The binder covers a mostly helical face of the Asp23/Gls24 family envelope stress response protein from [Eubacterium] infirmum, along with a short neighbouring strand and nearby loops. It is an 81-residue minibinder that meets this surface with its second and third helices. All structures and effects described here are predictions from a model, and none has been checked by experiment.

Target sequence: MSNESKHGDVHLSNDFIAICIASCVRTIEGVVDFDDSLPQNLSINMLRREAKASRGVKLYRKNDCLGIDLYIIVSYGVQIPQLAWHIQRTVKTYVKEIIGINTEEINVHVQGVRILGENL

Starting binder: SIPAMLDQAFAMLPALPPEAARQLRRLLEKLRAPFGGVDERLTAAADSPDGRRKLERSREDQEIPLRMLMESMDELARAAQ

The predicted pose of the binder on its target:
Amino acid sequence: MSNESKHGDVHLSNDFIAICIASCVRTIEGVVDFDDSLPQNLSINMLRREAKASRGVKLYRKNDCLGIDLYIIVSYGVQIPQLAWHIQRTVKTYVKEIIGINTEEINVHVQGVRILGENL
Amino acid sequence: SIPAMLDQAFAMLPALPPEAARQLRRLLEKLRAPFGGVDERLTAAADSPDGRRKLERSREDQEIPLRMLMESMDELARAAQ
């Protein structure tokens, strides 16, 4: 969430960015959801819905770039290395094109596997 | 609804400082697309039942960040007065 503008630039908060990344990742085929056993991302001004919406996405700073850790549950039968690489490409493109931030490290942590229903 | 929220957010732009309005317009335009105009795979997935379901989930998930953005826009507009 932006608190103020500098040089005409809008500052996007890490909470906002994490929520956007989580939404993107949930749309990727083979990804069931994020690991819901992890602590929520909480901040002083963050609503409970916002913290839940970004669960499983951890952001960190590395120089002028954003680092991203993703903790996901995947569908049974996916080829995890291929899925992880696709997630990395998709998130990198999304963050750069939609949010305007360069990323250097996108780490995909597969926490579990789920068998989904047939009407997927 | 997300389309209505986006229309409202675009309507808030004239009340903002010009540079902030320009940046926020670009962001809002990218958020208008369900997957933000991302790669061809996401577009193809939207044409299938599973992809359509994930697209709808993504739209629901986008309400939260859009509301956060609109609150920040409102704060910025008030600070500019």

Each mutant is compared with the working design, the best binder up to that point. Target residues are always marked as such, and all others belong to the binder.

What does P65->I, in helix 3, do to the starting design?

Prediction: The mutant is a far better predicted binder and becomes the working design. Isoleucine touches the same target residues as proline, F16, I19 and C20, while L69 gains contact with target F16. Isoleucine probably fills this hydrophobic patch more fully, and it restores a backbone NH that could steady the helix.

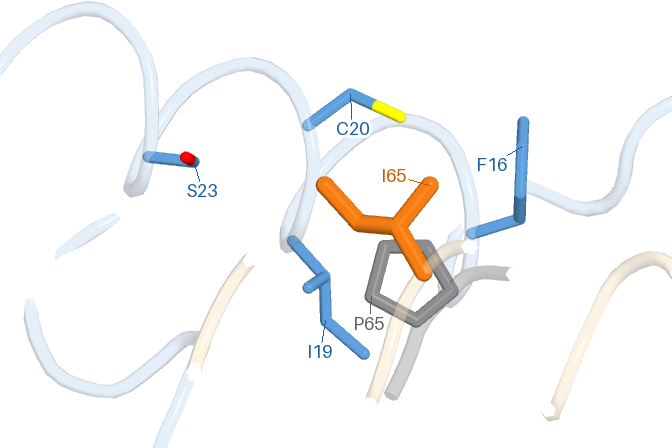
P65->I beside target F16, I19, C20 and S23, with the old side chain gray, the new one orange and target residues blue. The close-ups each come from a single predicted structure, whose polar contacts are dashed; the text goes by what most predictions agree on, which may be fewer bonds.

What follows from V38->T in helix 2 together with S72->Y in helix 3?

Prediction: This is a better predicted binder, and both replacements are kept. Neither old residue had a lasting target contact. T38 now rests against target T27, as does L42, and the longer Y72 forms a hydrogen bond to the backbone of target H11. Either new contact could account for the gain.

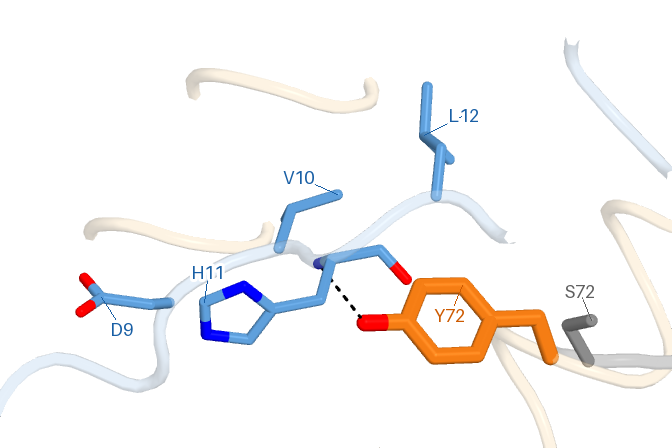
S72->Y near target V10, H11 and L12.

How does the design respond to A20->K in helix 2 and K54->S in helix 3?

Prediction: The result is a far poorer predicted binder, so it is set aside. K20 trades alanine's backbone-to-backbone hydrogen bond with target G8 for another bond to that residue, and reaches target D9 and V10. Serine seems too short to replace the hydrogen bonds from K54 to the backbone of target R26 and V31. The two effects cannot be separated.

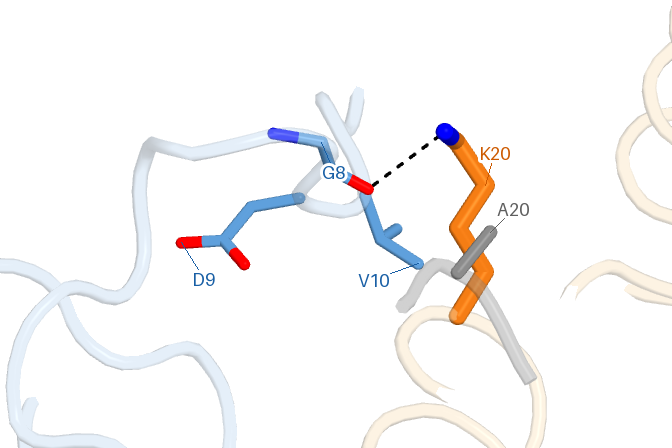
A20->K near target G8, D9 and V10.

What if K54->G is paired with L69->F, both in helix 3?

Prediction: This too is a far poorer predicted binder and is dropped. F69 meets target F16 just as leucine did. Glycine loses the lysine's hydrogen bonds, and its flexibility may also loosen the helix.

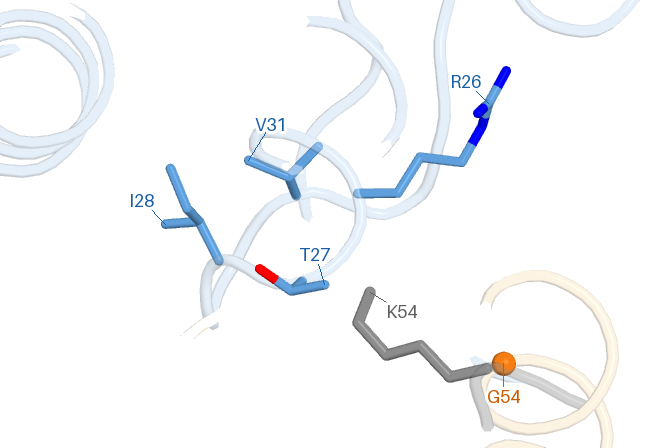
K54->G near target R26, T27, I28 and V31.

What does L69->F do alone?

Prediction: Predicted binding is about the same, and the working design keeps L69. Either hydrophobic side chain can lie against target F16. That points to K54->G as the main cause of the previous loss.

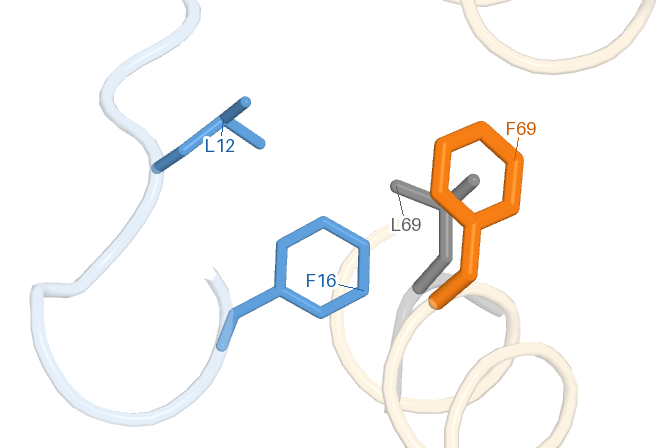
L69->F beside target L12 and F16.

How do L42->V in helix 2 and K54->D fare together?

Prediction: They make a poorer predicted binder, and neither is kept. The shorter valine no longer reaches target T27. Aspartate cannot donate hydrogen bonds to backbone carbonyls as lysine can, and it loses hold of target R26 and V31. Either loss may contribute.

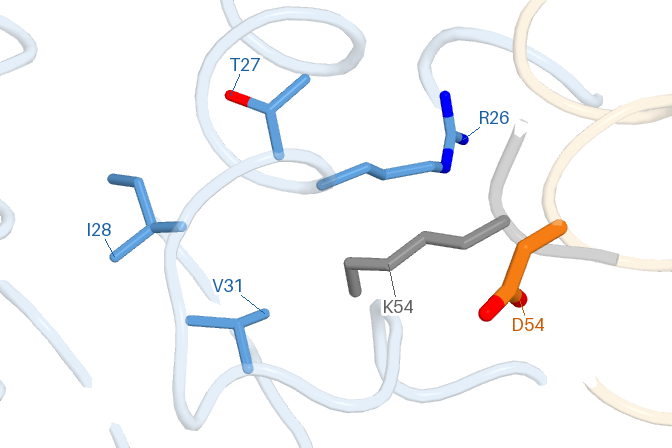
K54->D near target R26, T27, I28 and V31.

Suppose K54->D comes with R57->N, a turn further along helix 3. What happens?

Prediction: The mutant is a poorer predicted binder and is discarded. Both positions lose their target contacts. R57 had lain against target R26, despite their like charges, and formed a salt bridge with target D33, which the shorter, neutral asparagine cannot reproduce.

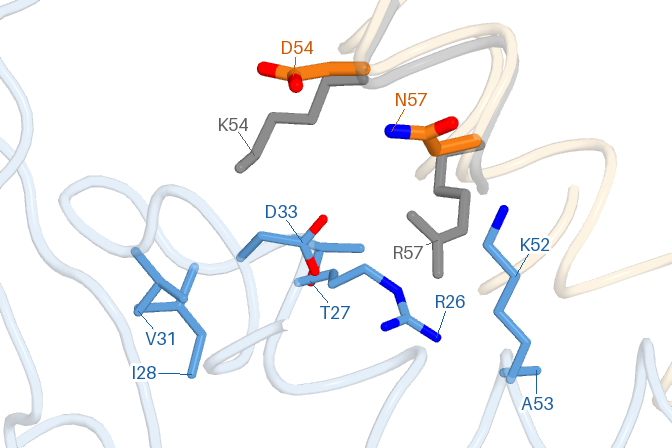
K54->D and R57->N near target R26, V31 and D33.

What is the effect of E19->Y in helix 2 with M68->K in helix 3?

Prediction: The pair leaves predicted binding roughly level and is not adopted. Tyrosine leans on target G8 and D9, where glutamate only grazed G8. Lysine's long chain keeps methionine's contacts with target D15, F16, I19 and E50, and adds a salt bridge to the last. Lost contacts from P17 and A20 to target G8 may offset these additions.

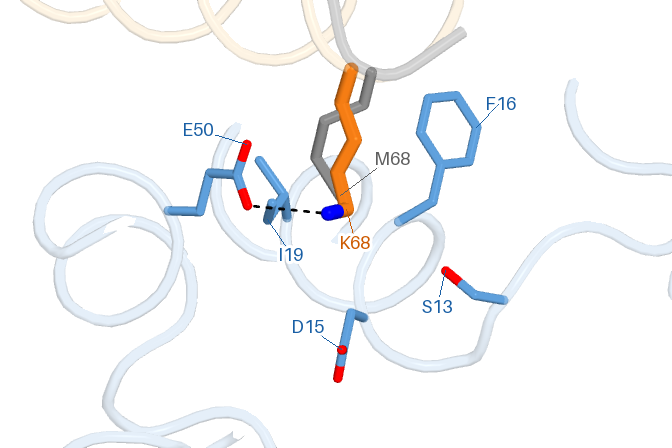
M68->K among target D15, F16, I19 and E50.

What comes of L24->Q in helix 2 plus R57->F?

Prediction: The design becomes a far poorer predicted binder, so both are rejected. Polar glutamine gives up leucine's hydrophobic contact with target V10. Phenylalanine leaves target R26 and D33 for target S23, C24, T27 and Y94, and the binder shifts position. New contacts need not make up for those they displace.

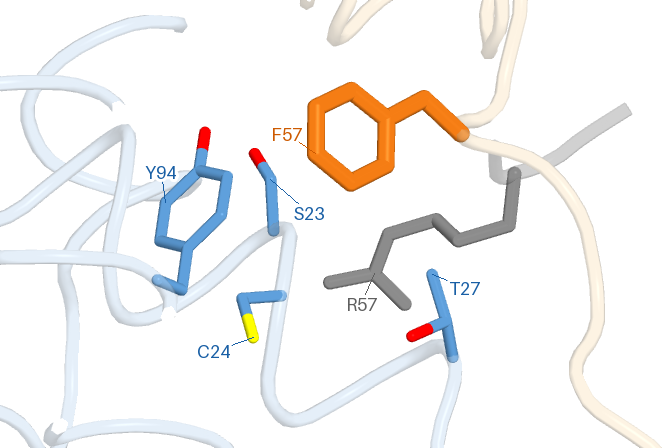
R57->F near target S23, C24, T27 and Y94, with the old binder laid onto the new pose.

Does I64->V, in helix 3, change anything?

Prediction: The mutant is a comparable predicted binder, and I64 stays. Valine, one carbon smaller, still touches target I19 and E50 but no longer target R49, suggesting that this last contact matters little.

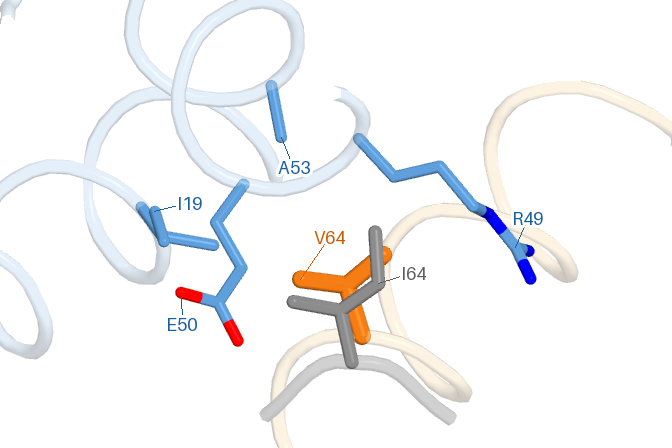
I64->V near target I19, R49 and E50.

What happens with I65->T and L69->I?

Prediction: This is a far poorer predicted binder and goes no further. The model cannot place it reliably, so its contacts are unknown. Both original residues touched target F16. A hydroxyl in that hydrophobic patch is a plausible cause, though the branched isoleucine at 69 may share the blame.

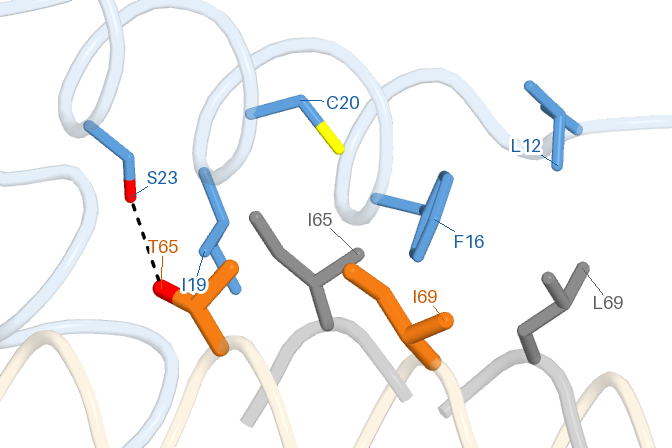
I65->T and L69->I near target L12, F16, I19 and C20.

How about Q23->E and P34->H, both in helix 2?

Prediction: Together they give a better predicted binder, which becomes the working design. E23 keeps glutamine's contact with target V10, adds a hydrogen bond to its backbone and reaches target H7. Histidine lies against target Y94, where proline had no lasting contact, and nearby L31 meets target I98. Ring contact, the new bond or removal of a helix proline could each help.

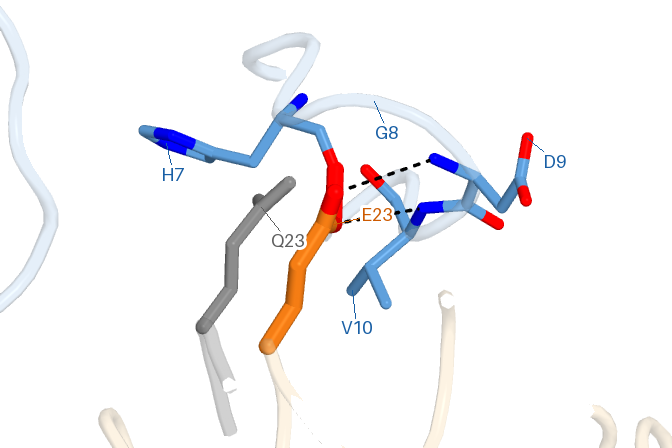
Q23->E near target H7, G8, D9 and V10.

What does R57->M do by itself?

Prediction: It yields a poorer predicted binder, so R57 remains. Methionine touches target S23 in place of target R26 and D33. The binder shifts, and R41 loses its hydrogen bonds to target T27. Length without charge seems insufficient, suggesting that the salt bridge helps position the binder.

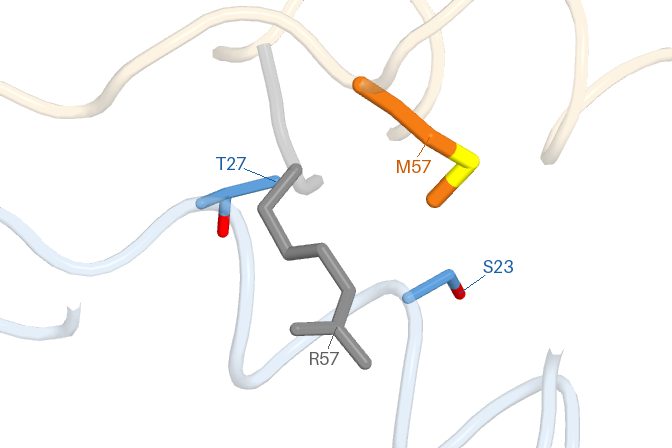
R57->M near target S23 and T27, with the old binder laid onto the new pose.

What results from M68->E with E71->F in helix 3?

Prediction: Predicted binding hardly moves, and the working design is unchanged. E68 keeps contact with target F16 and E50 but loses target D15 and I19. It brings a negative charge near target E50 just as F71, which makes no lasting contact, removes one. These effects may cancel.

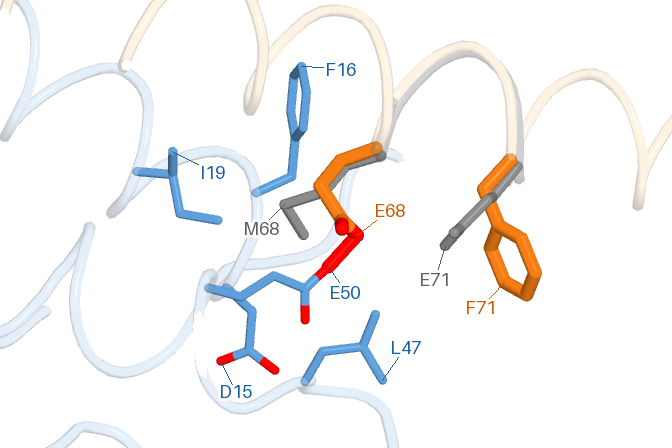
M68->E and E71->F near target F16, I19 and E50.

How does the binder take D61->W, in helix 3, along with Y72->V?

Prediction: The mutant is a poorer predicted binder and is not kept. Tryptophan touches target R26 and A53 but cannot replace aspartate's salt bridge to target R26. Valine loses tyrosine's contact with target V10 and its bond to target H11. Both losses are plausible causes.

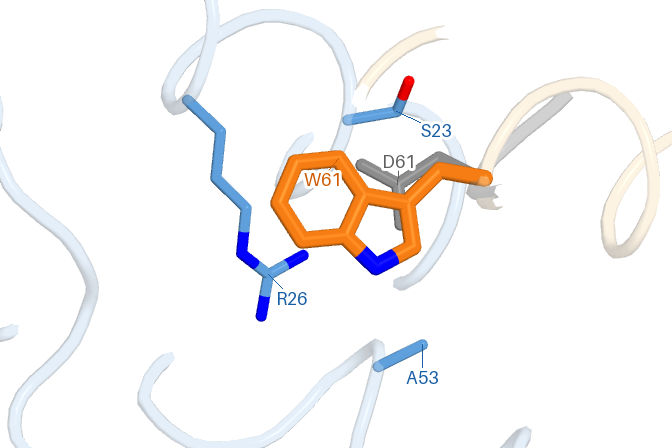
D61->W near target S23, R26 and A53.

What if K54->D is combined with E19->A?

Prediction: The mutant is about as good a predicted binder and is not adopted. Position 19 only brushes the target either way. D54 loses the bonds to the backbone of target R26, I28 and V31, but R57 now bonds to the backbone of target R26, and D50 gains a salt bridge with target R114. These may compensate, so K54 is not indispensable in every setting.

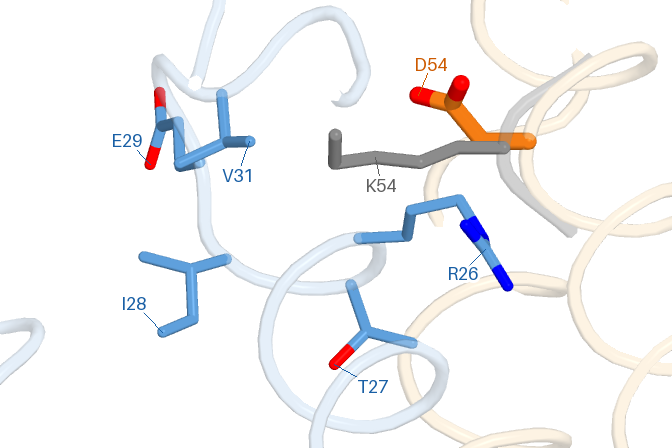
K54->D near target R26, I28, E29 and V31.

What is the effect of Y72->M alone?

Prediction: There is no clear change in predicted binding, and Y72 is retained. Methionine exchanges the contacts with target V10 and H11 for one with target L12. A long side chain that reaches this strand may be enough, even without the hydrogen bond.

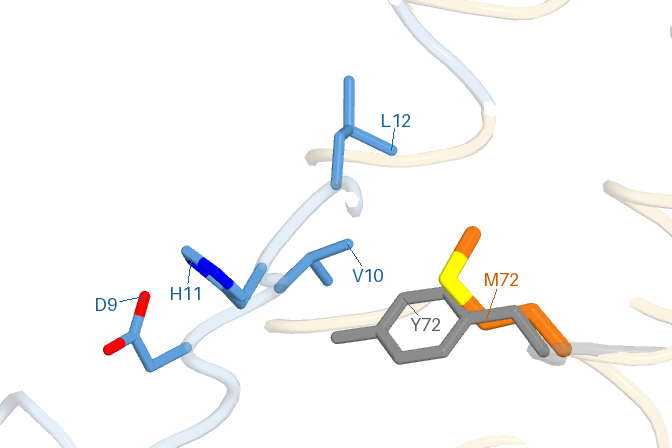
Y72->M near target V10, H11 and L12.

And T38->Y, in helix 2?

Prediction: This is an equivalent predicted binder, so T38 stays. The larger ring keeps contact with target T27 and adds target C24, while R41 loses its bond to the backbone of target T27. The site appears to have room for bulk without rewarding it.

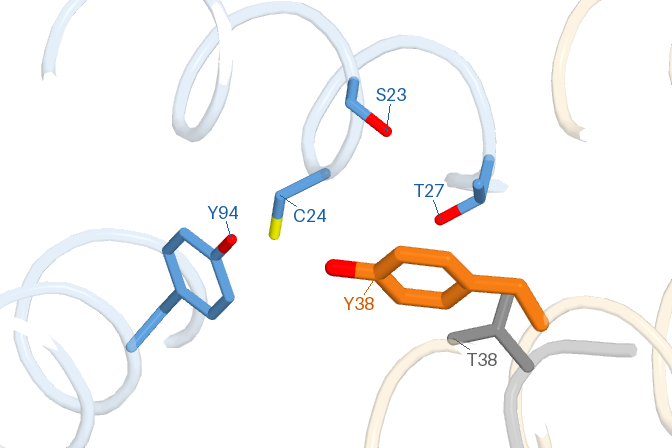
T38->Y near target C24, T27 and Y94.

What does I65->F do?

Prediction: The mutant is a poorer predicted binder, and I65 is kept. Phenylalanine touches target I19 as well as target F16 and C20, which isoleucine already reaches, but L27 loses target L12. The ring may be too bulky to let both helices settle closely.

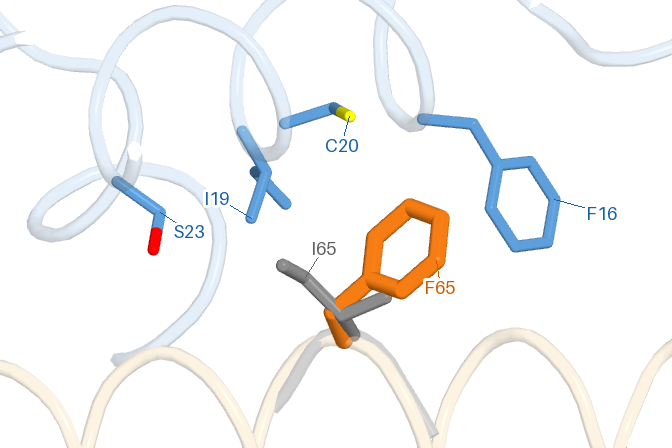
I65->F beside target F16, I19, C20 and S23.

The best design overall carries Q23->E, P34->H, V38->T, P65->I and S72->Y. It is a far better predicted binder than the start, and its interface is modelled with confidence.

Final binder: SIPAMLDQAFAMLPALPPEAARELRRLLEKLRAHFGGTDERLTAAADSPDGRRKLERSREDQEIILRMLMEYMDELARAAQ

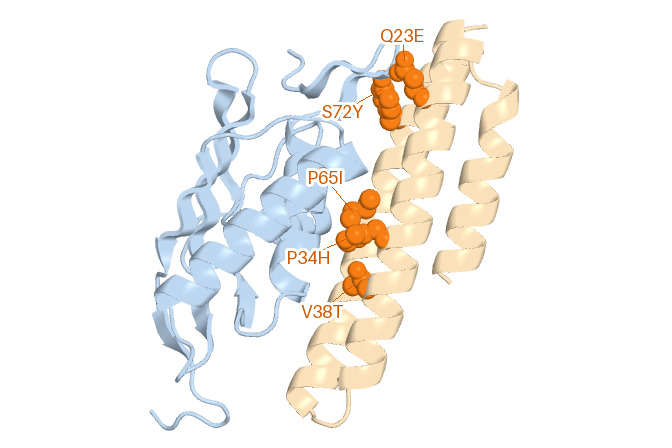
The whole final complex, with the target pale blue, the binder pale orange and side chains that differ from the start as orange spheres.

The predictions favor a hydrophobic centre over target F16, I19 and C20, with isoleucine the best residue tried at binder position 65. Its neighbours are more forgiving: 64 accepts isoleucine or valine, 69 leucine or phenylalanine, and 68 even took charged residues in paired mutants. Along the target strand, the favored design places L24, E23 and a long side chain at 72. It also covers target T27 with T38 and L42, and target Y94 with H34, though each of these was tested mostly or only in pairs.

Around target R26 and D33, the predictions favor charged partners: arginine at 57, aspartate at 61 and, in most settings, lysine at 54 to bond with the target backbone. They argue against proline, phenylalanine and probably polar residues at 65, glycine at 54, and uncharged replacements at 57.